# Designing a minibinder for YajD

The target is the putative HNH nuclease YajD from Alphaproteobacteria.

Target sequence: MRKLCAAPGCEDVAAPGKARCPDHQDDQDRRRAARKAAAQATPHAAAARALYADPRWTAAARRFLERHPLCVDCGELGVVEPATDVDHVVPHKGDRQLFWDRSNWQPLCHRCHSRKTAREVWHAHRG

Starting binder: QFDQKEGERVMQKIIDYYKKKGSRRARRKARFFEKQLRKMKRLLKNPKYRRGFAGFNRLQRRRLRRLQQ

In silico complex, binder last:
């Protein structure tokens, strides 16, 4: 028995393995992609993507890590860990001046960098 | 500048402290610091990492003192 498209008022047959006919499935997929794109296009996120896309960033971060080869957060705990990420001490939120301010950079390992980012997201959601 | 032998000695004392405690959490910490000691030895084969160890021994001695309080 064929399944009908789940879209309201549609009498077409749903695509194999899908809830909707091909046209409405494409529309649903487009809507889902648009919601994802809108979330990623927030002013802070879009500005941040542009800053990281600057080809000079990869080179500057590498040079910084050569001069600062160990994770500073791990070091505070007395633990040896190579730094792999340049972290912005004060979140730059897409601000070009904070992004390129060398006094706002610190060397972190990926785990410490991820933990700091998660903590900042957590506090932003809770106020 | 950086005294690697002293760093190794202090790290081993921290490891030994946790091994003596014996709890499940302490054994995890001992294994973690053993991994860090091995990593320190590996990194220091490359001179570029030596500047990252400035102050390392002072920090590890401080950690050891706090553990022994």
């Amino acid at each position: 028995m064929r399944k009908l498209c789940a879209a309201p008022g549609c009498e077409d047959v749903a695509a194999p393995g899908k809830a909707r006919c091909p046209d409405h499935q494409d529309d649903q997929d487009r809507r889902r992609a648009a919601r994802k794109a809108a979330a990623q296009a927030t002013p802070h996120a879009a500005a941040a993507r542009a800053l990281y896309a600057d080809p000079r960033w990869t080179a500057a971060a590498r040079r910084f890590l050569e001069r600062h080869p160990l994770c500073v957060d791990c070091g505070e705990l007395g633990v040896v860990e190579p730094a792999t990420d340049v972290d912005h001490v004060v979140p730059h939120k897409g601000d070009r001046q904070l992004f390129w301010d060398r006094s706002n950079w610190q060397p972190l390992c990926h785990r410490c960098h991820s933990r700091k980012t998660a903590r900042e997201v957590w506090h932003a959601h809770r106020g | 500048q950086f005294d690697q032998k002293e760093g190794e000695r202090v790290m081993q004392k921290i490891i030994d402290y946790y091994k003596k405690k014996g709890s499940r959490r302490a054994r995890r910490k001992a294994r973690f610091f053993e991994k860090q000691l091995r990593k320190m030895k590996r990194l220091l084969k490359n001179p570029k990492y030596r500047r990252g160890f400035a102050g390392f021994n002072r920090l590890q001695r401080r950690r050891l003192r706090r553990l022994q309080q």

None of these binders has been made or assayed, so every structure and binding effect is a prediction.

## Arg51Lys

Q: If I introduce Arg51Lys into the binder, does predicted binding go down?

A: No, it holds steady. This loop replacement keeps the positive charge, and neither version docks convincingly. The starting binder remains the parent sequence, the best design so far, on which each variant is built.

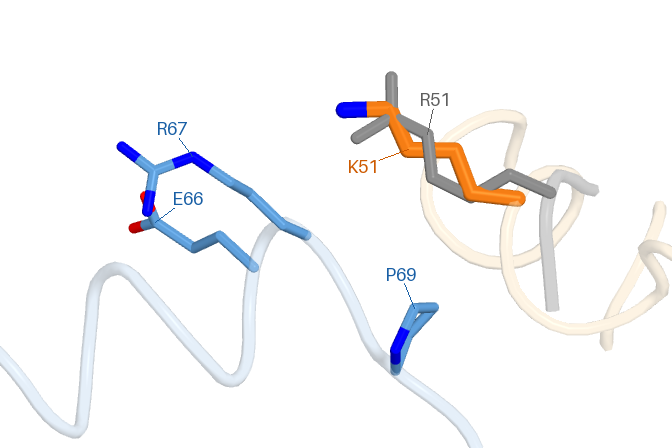
Arg51Lys with target Glu66, Arg67 and Pro69; in close-ups, old side chains are gray, new ones orange and target residues blue. Throughout, dashed lines are the polar contacts of just the one model drawn; some don't hold up in repeat predictions, and the text doesn't count them.

## Gly52Leu

Q: After Gly52Leu, is the binder expected to attach better?

A: No, it is predicted to attach less well. Leucine makes the loop bulkier and less flexible, but neither version has a reliable placement to explain the decline.

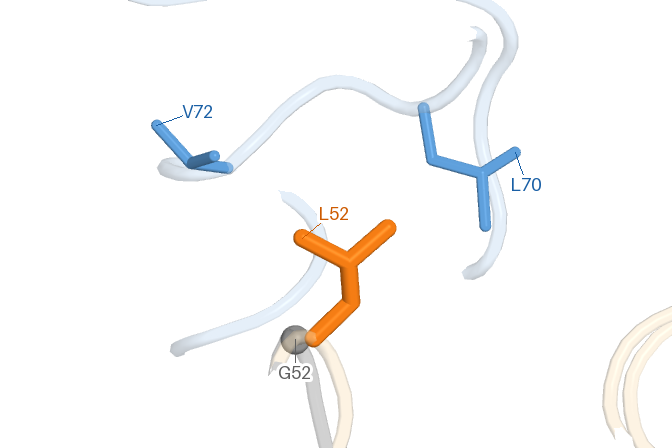
Gly52Leu with target Leu70 and Val72, the old binder overlaid on the new pose.

## Lys48Ala

Q: Does Lys48Ala push the computed affinity up or down?

A: Neither direction, it seems. Docking is uncertain with or without this loop charge, and the parent sequence stays.

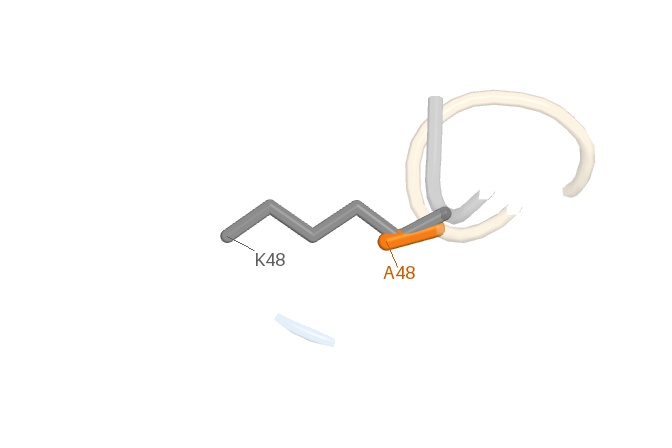
Lys48Ala, with no target residue close enough to draw.

## Phe56Trp

Q: Does Phe56Trp damage the modelled interface?

A: No, it likely benefits binding. The binder now takes a defined position, with Trp56 in its third helix resting on target Gly78, Val79 and Val80. The larger ring plausibly covers this nonpolar patch better. This variant becomes the parent sequence.

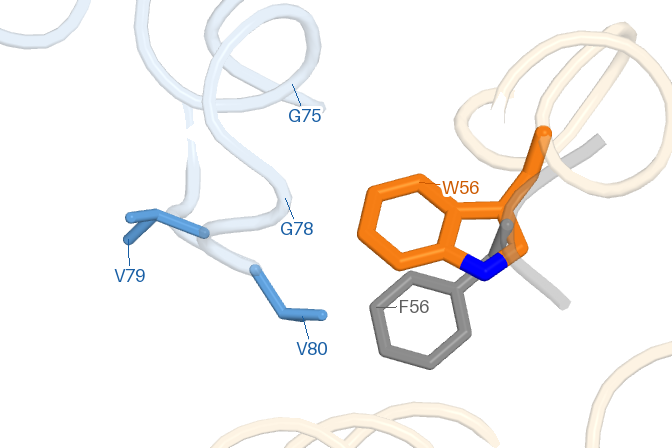
Phe56Trp with target Gly75, Gly78, Val79 and Val80.

## Gln36Ser, Lys48Phe, Tyr49Phe and Gly52Leu

Q: Are Gln36Ser, Lys48Phe, Tyr49Phe and Gly52Leu together positive, negative or null for predicted affinity?

A: Strongly negative, most likely, and docking becomes unreliable. In the parent, Gln36 lies against target Val79 and hydrogen-bonds to the Val80 backbone, which serine may be too short to reach. The three loop residues all touch target Pro69. No single replacement can be blamed from this variant.

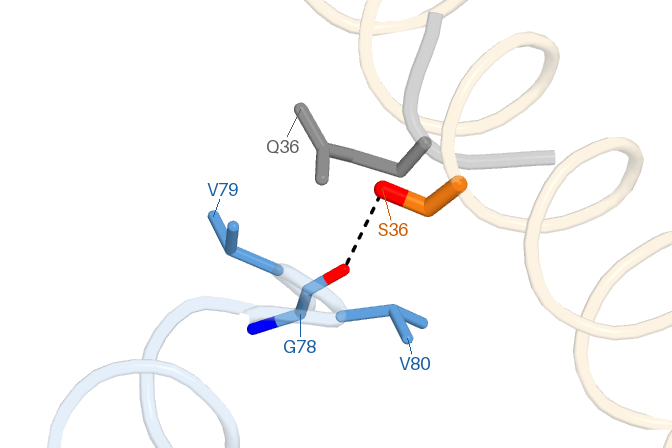
Gln36Ser with target Gly78, Val79 and Val80.

## Gly52Leu in the Trp56 binder

Q: What is the computed verdict on Gly52Leu alone, with Trp56 present?

A: Unfavorable: much weaker predicted binding. Gly52 grazes target Pro69 and Leu70, and with leucine the defined placement disappears. There may be no room for the side chain, and this replacement could suffice to explain the previous variant's decline.

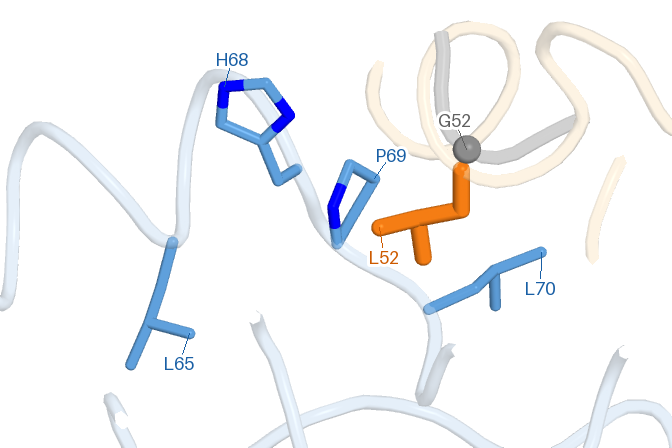
Gly52Leu overlaid on the earlier pose, with target Leu65, His68, Pro69 and Leu70.

## Gly52His

Q: If I introduce Gly52His, does predicted binding go down?

A: Yes, it drops sharply. The light contact with target Pro69 and Leu70 again gives way to uncertain docking. Histidine is more polar than leucine, suggesting that the trouble is bulk or lost backbone freedom.

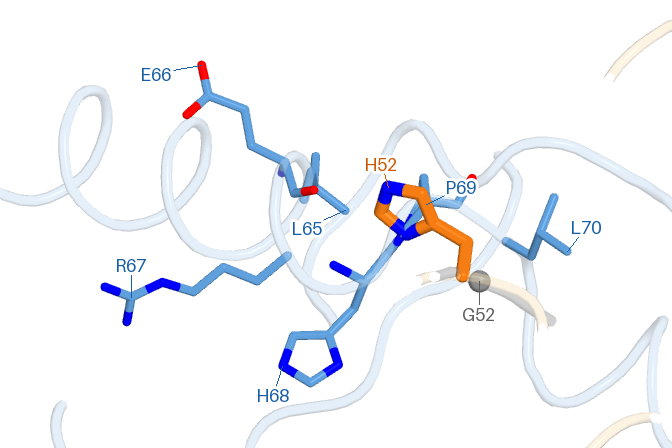
Gly52His overlaid on the earlier pose, with target Leu65 through Leu70.

## Asn57Leu

Q: Is the binder expected to attach better after Asn57Leu?

A: Yes, it is predicted to attach far better. Neither residue makes lasting contact with the target, but leucine favors helices more than asparagine does and may steady the third helix. Binder Trp56 trades its contact with target Gly78 for one with Leu70 and a hydrogen bond to the Val79 backbone. Binder Leu59 gains contact with target Gly75. This is the new parent sequence.

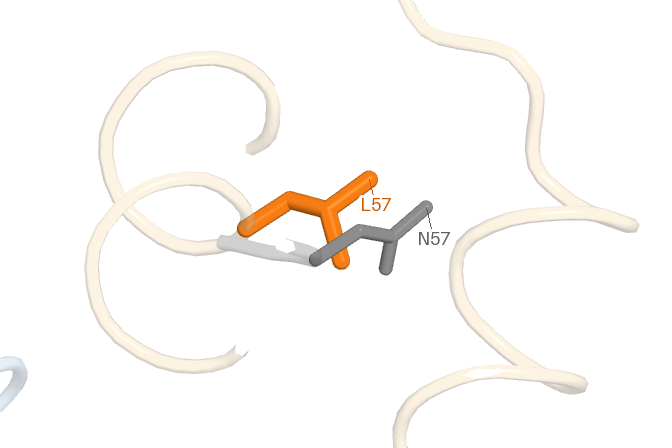
Asn57Leu, with no target residue within drawing range.

## Phe32Gln, Phe33Leu, Leu59Ile and Gln60Met

Q: Do Phe32Gln, Phe33Leu, Leu59Ile and Gln60Met together push computed affinity up or down?

A: Far down, leaving no dependable placement. In the parent, Phe32 covers target Gly78 and Val79, Phe33 brushes Gly78, and Leu59 lies on Gly75 and Glu76. Gln60 hydrogen-bonds to the target's Gly75 backbone, which methionine's side chain cannot replicate. Any of these changes could contribute.

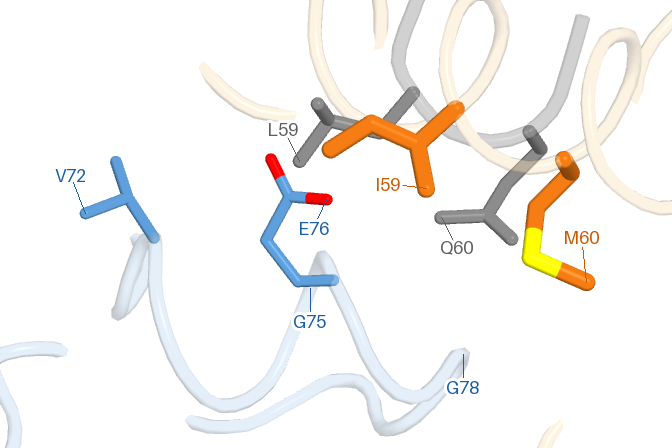
Leu59Ile and Gln60Met with target Val72, Gly75, Glu76 and Gly78.

## Glu34Lys

Q: Does Glu34Lys harm the modelled interface?

A: No, binding likely holds. Neither side chain at this second-helix position engages the target consistently, which probably explains why reversing the charge matters little. The parent sequence keeps Glu34.

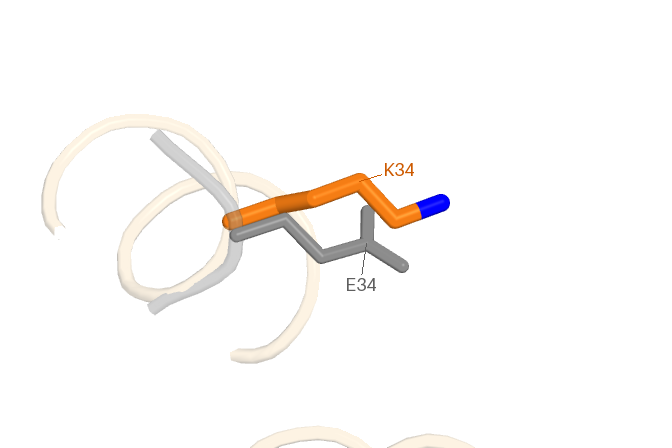
Glu34Lys, with no target residue near enough to show.

## Gly52Trp

Q: Is Gly52Trp positive, negative or null for predicted affinity?

A: Strongly negative, most likely. Glycine fits beside target Pro69 and Leu70, whereas the tryptophan variant finds no clear position. A nonpolar neighborhood apparently does not guarantee space for a ring.

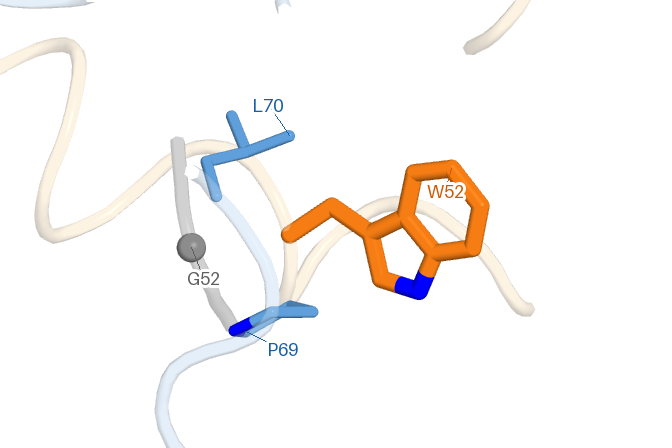
Gly52Trp with target Pro69 and Leu70.

## Phe33Tyr, Met40Val, Lys48Leu and Arg63Ala

Q: What is the computed verdict on combining Phe33Tyr, Met40Val, Lys48Leu and Arg63Ala?

A: Unfavorable: much weaker predicted binding, with uncertain docking. Alanine cannot supply Arg63's hydrogen bond to the target's Glu76 backbone. The other three original residues only skim the target: Phe33 at Gly78, Met40 at Val80, and Lys48 at Glu66 and Pro69. Their separate effects are unresolved.

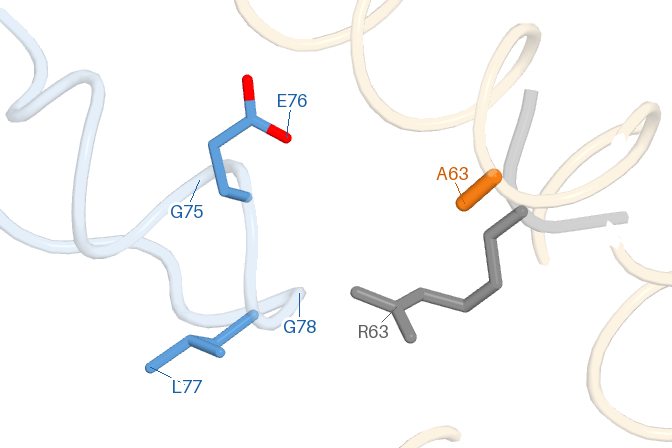
Arg63Ala with target Gly75, Glu76, Leu77 and Gly78.

## Gln69Asn

Q: If I introduce Gln69Asn, does predicted binding go down?

A: No, it stays about level. The binder's last residue has no stable target contact with either amide side chain. The parent sequence is unchanged.

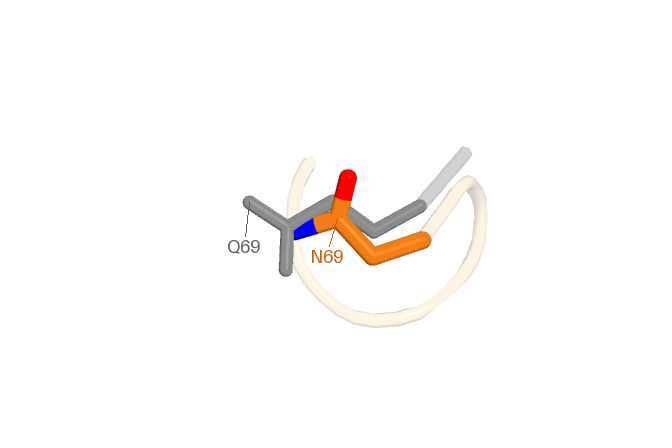
Gln69Asn, with no target residue close enough to draw.

## Phe33Trp

Q: After Phe33Trp, is the binder expected to attach better?

A: No, it is predicted to attach less well. Tryptophan presses on target Gly78, which phenylalanine only brushes, but binder Leu43 loses contact with target Val80. The bigger ring may nudge the second helix, costing more than it gains.

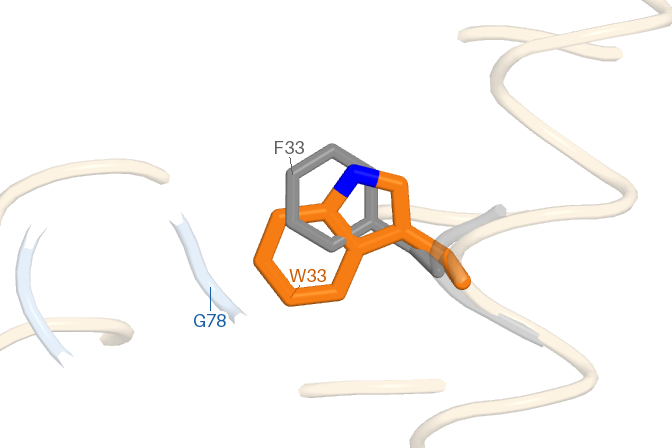
Phe33Trp with target Gly78.

## Gly52Phe

Q: Does Gly52Phe move the computed affinity up or down?

A: Far down. The binder loses its defined seat beside target Pro69 and Leu70, as with leucine, histidine and tryptophan. This loop seems to need glycine's smallness or flexibility.

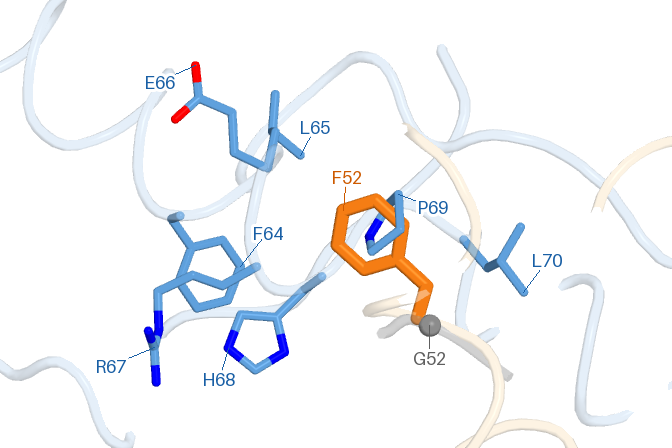
Gly52Phe overlaid on the earlier pose, with target Phe64 through Leu70.

## Phe32Leu, Lys39Ile, Arg51Leu and Gln60Asp

Q: Do Phe32Leu, Lys39Ile, Arg51Leu and Gln60Asp together damage the modelled interface?

A: Yes, binding likely suffers badly, and no reliable placement remains. The parent's Lys39 lies on target Val80, hydrogen-bonds to its backbone and forms a salt bridge with Glu81; isoleucine offers neither polar interaction. Also altered are the binder residues meeting target Gly78 and Val79 (Phe32), Arg67 (Arg51) and the Gly75 backbone (Gln60), so the cause is unresolved.

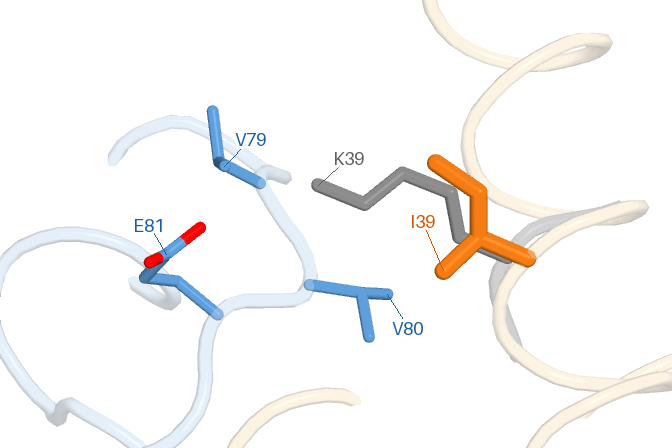
Lys39Ile overlaid on the earlier pose, with target Val79, Val80 and Glu81.

## Lys48Leu, Tyr49Pro, Arg51Lys and Leu59Ser

Q: Are Lys48Leu, Tyr49Pro, Arg51Lys and Leu59Ser together positive, negative or null for predicted affinity?

A: Positive, most likely, and this variant becomes the parent sequence. The binder shifts on the target. Pro49 gives up tyrosine's packing on target Pro69 and Pro82 and makes a backbone hydrogen bond to Arg67, which Leu48 just touches. Position 51 leaves target Arg67 to lie against Phe64, His68 and Pro107, with a backbone hydrogen bond to His68. Ser59 exchanges leucine's packing on target Gly75 and Glu76 for a hydrogen bond to the Gly78 backbone.

Elsewhere, binder Gln36 and Met40 settle onto target Val80, and Leu43 onto Pro69. Binder Phe32 leaves target Val79, and Lys39 loses its hydrogen bond and salt bridge. The credit belongs to the combination.

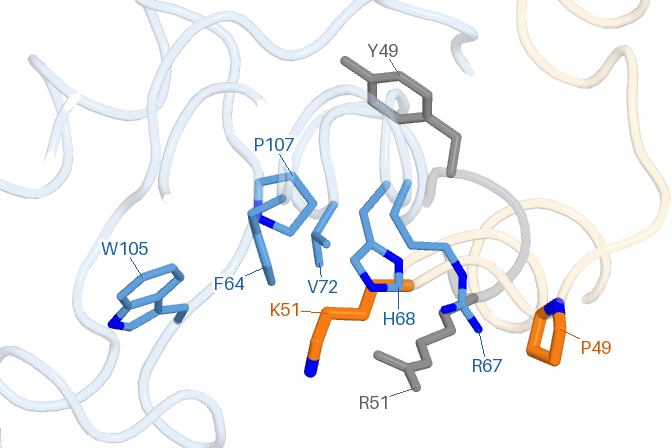
Arg51Lys and Tyr49Pro with target Phe64, Arg67, His68, Val72, Trp105 and Pro107, the old binder overlaid on the new pose.

## Pro49Tyr

Q: What is the computed verdict on Pro49Tyr?

A: Unfavorable: much weaker predicted binding. Tyrosine lies against target Pro69, Leu70 and Pro82 in place of the backbone bond to Arg67, and the binder moves. Its Phe32 regains target Gly78 and Val79, and its Lys39 the bond to Val80, but its Gln36, Met40 and Leu43 lose their new packing. This isolates Pro49 as important, perhaps because it shapes the loop.

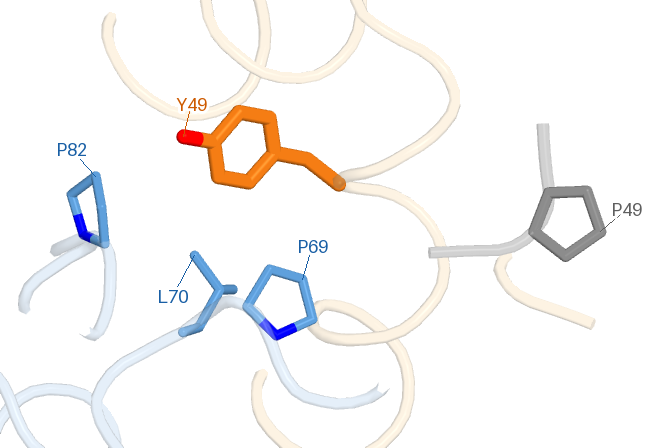
Pro49Tyr with target Pro69, Leu70 and Pro82, the old binder overlaid on the new pose.

## Pro49Trp

Q: If I introduce Pro49Trp, does predicted binding go down?

A: Yes, it drops, though less than with tyrosine. The ring covers target Pro69, Leu70 and Pro82, and the binder shifts with the same gains and losses. The contacts do not explain the milder penalty.

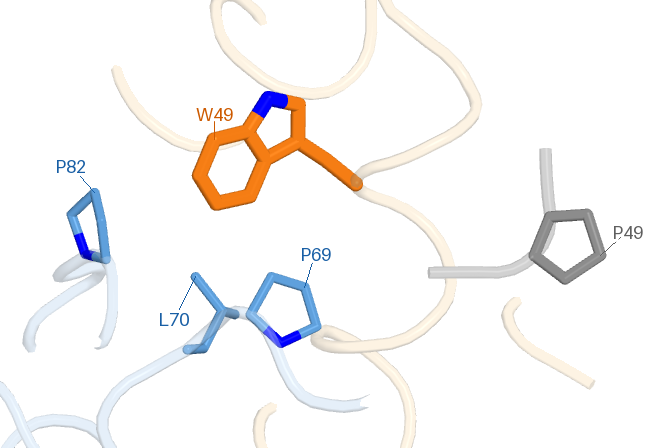
Pro49Trp with target Pro69, Leu70 and Pro82, the old binder overlaid on the new pose.

## The resulting design

The best design carries Lys48Leu, Tyr49Pro, Arg51Lys, Phe56Trp, Asn57Leu and Leu59Ser. It docks confidently and is predicted to bind far better than the start.

Final binder: QFDQKEGERVMQKIIDYYKKKGSRRARRKARFFEKQLRKMKRLLKNPLPRKGFAGWLRSQRRRLRRLQQ

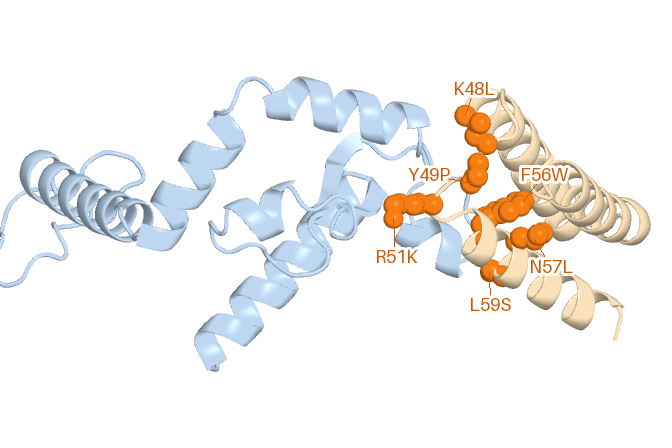
The whole final complex, with the target pale blue, the binder pale orange and the changed side chains as orange spheres.

## What this target wants

The predictions favor nonpolar cover for two target patches. Binder Trp56 spans target Gly75, Gly78 and Val80, with Gln36, Lys39 and Met40 also meeting Val80. Binder Leu43, Leu44 and Phe53 share the patch around target Pro69 and Leu70.

They also favor hydrogen bonds to the target's backbone: binder Gln36 to Val80, Ser59 to Gly78, and the Pro49–Arg50–Lys51 loop to Glu66, Arg67 and His68. Binder Arg58 adds a salt bridge to target Glu76. Many of these contacts were never probed individually.

The strongest single-replacement evidence supports tryptophan at binder position 56, helix-friendly leucine at 57, proline at 49 and glycine at 52, while positions 34 and 69 tolerate the changes tried. The predictions argue against bulky side chains at 52, aromatic rings in place of Pro49, and tryptophan at 33.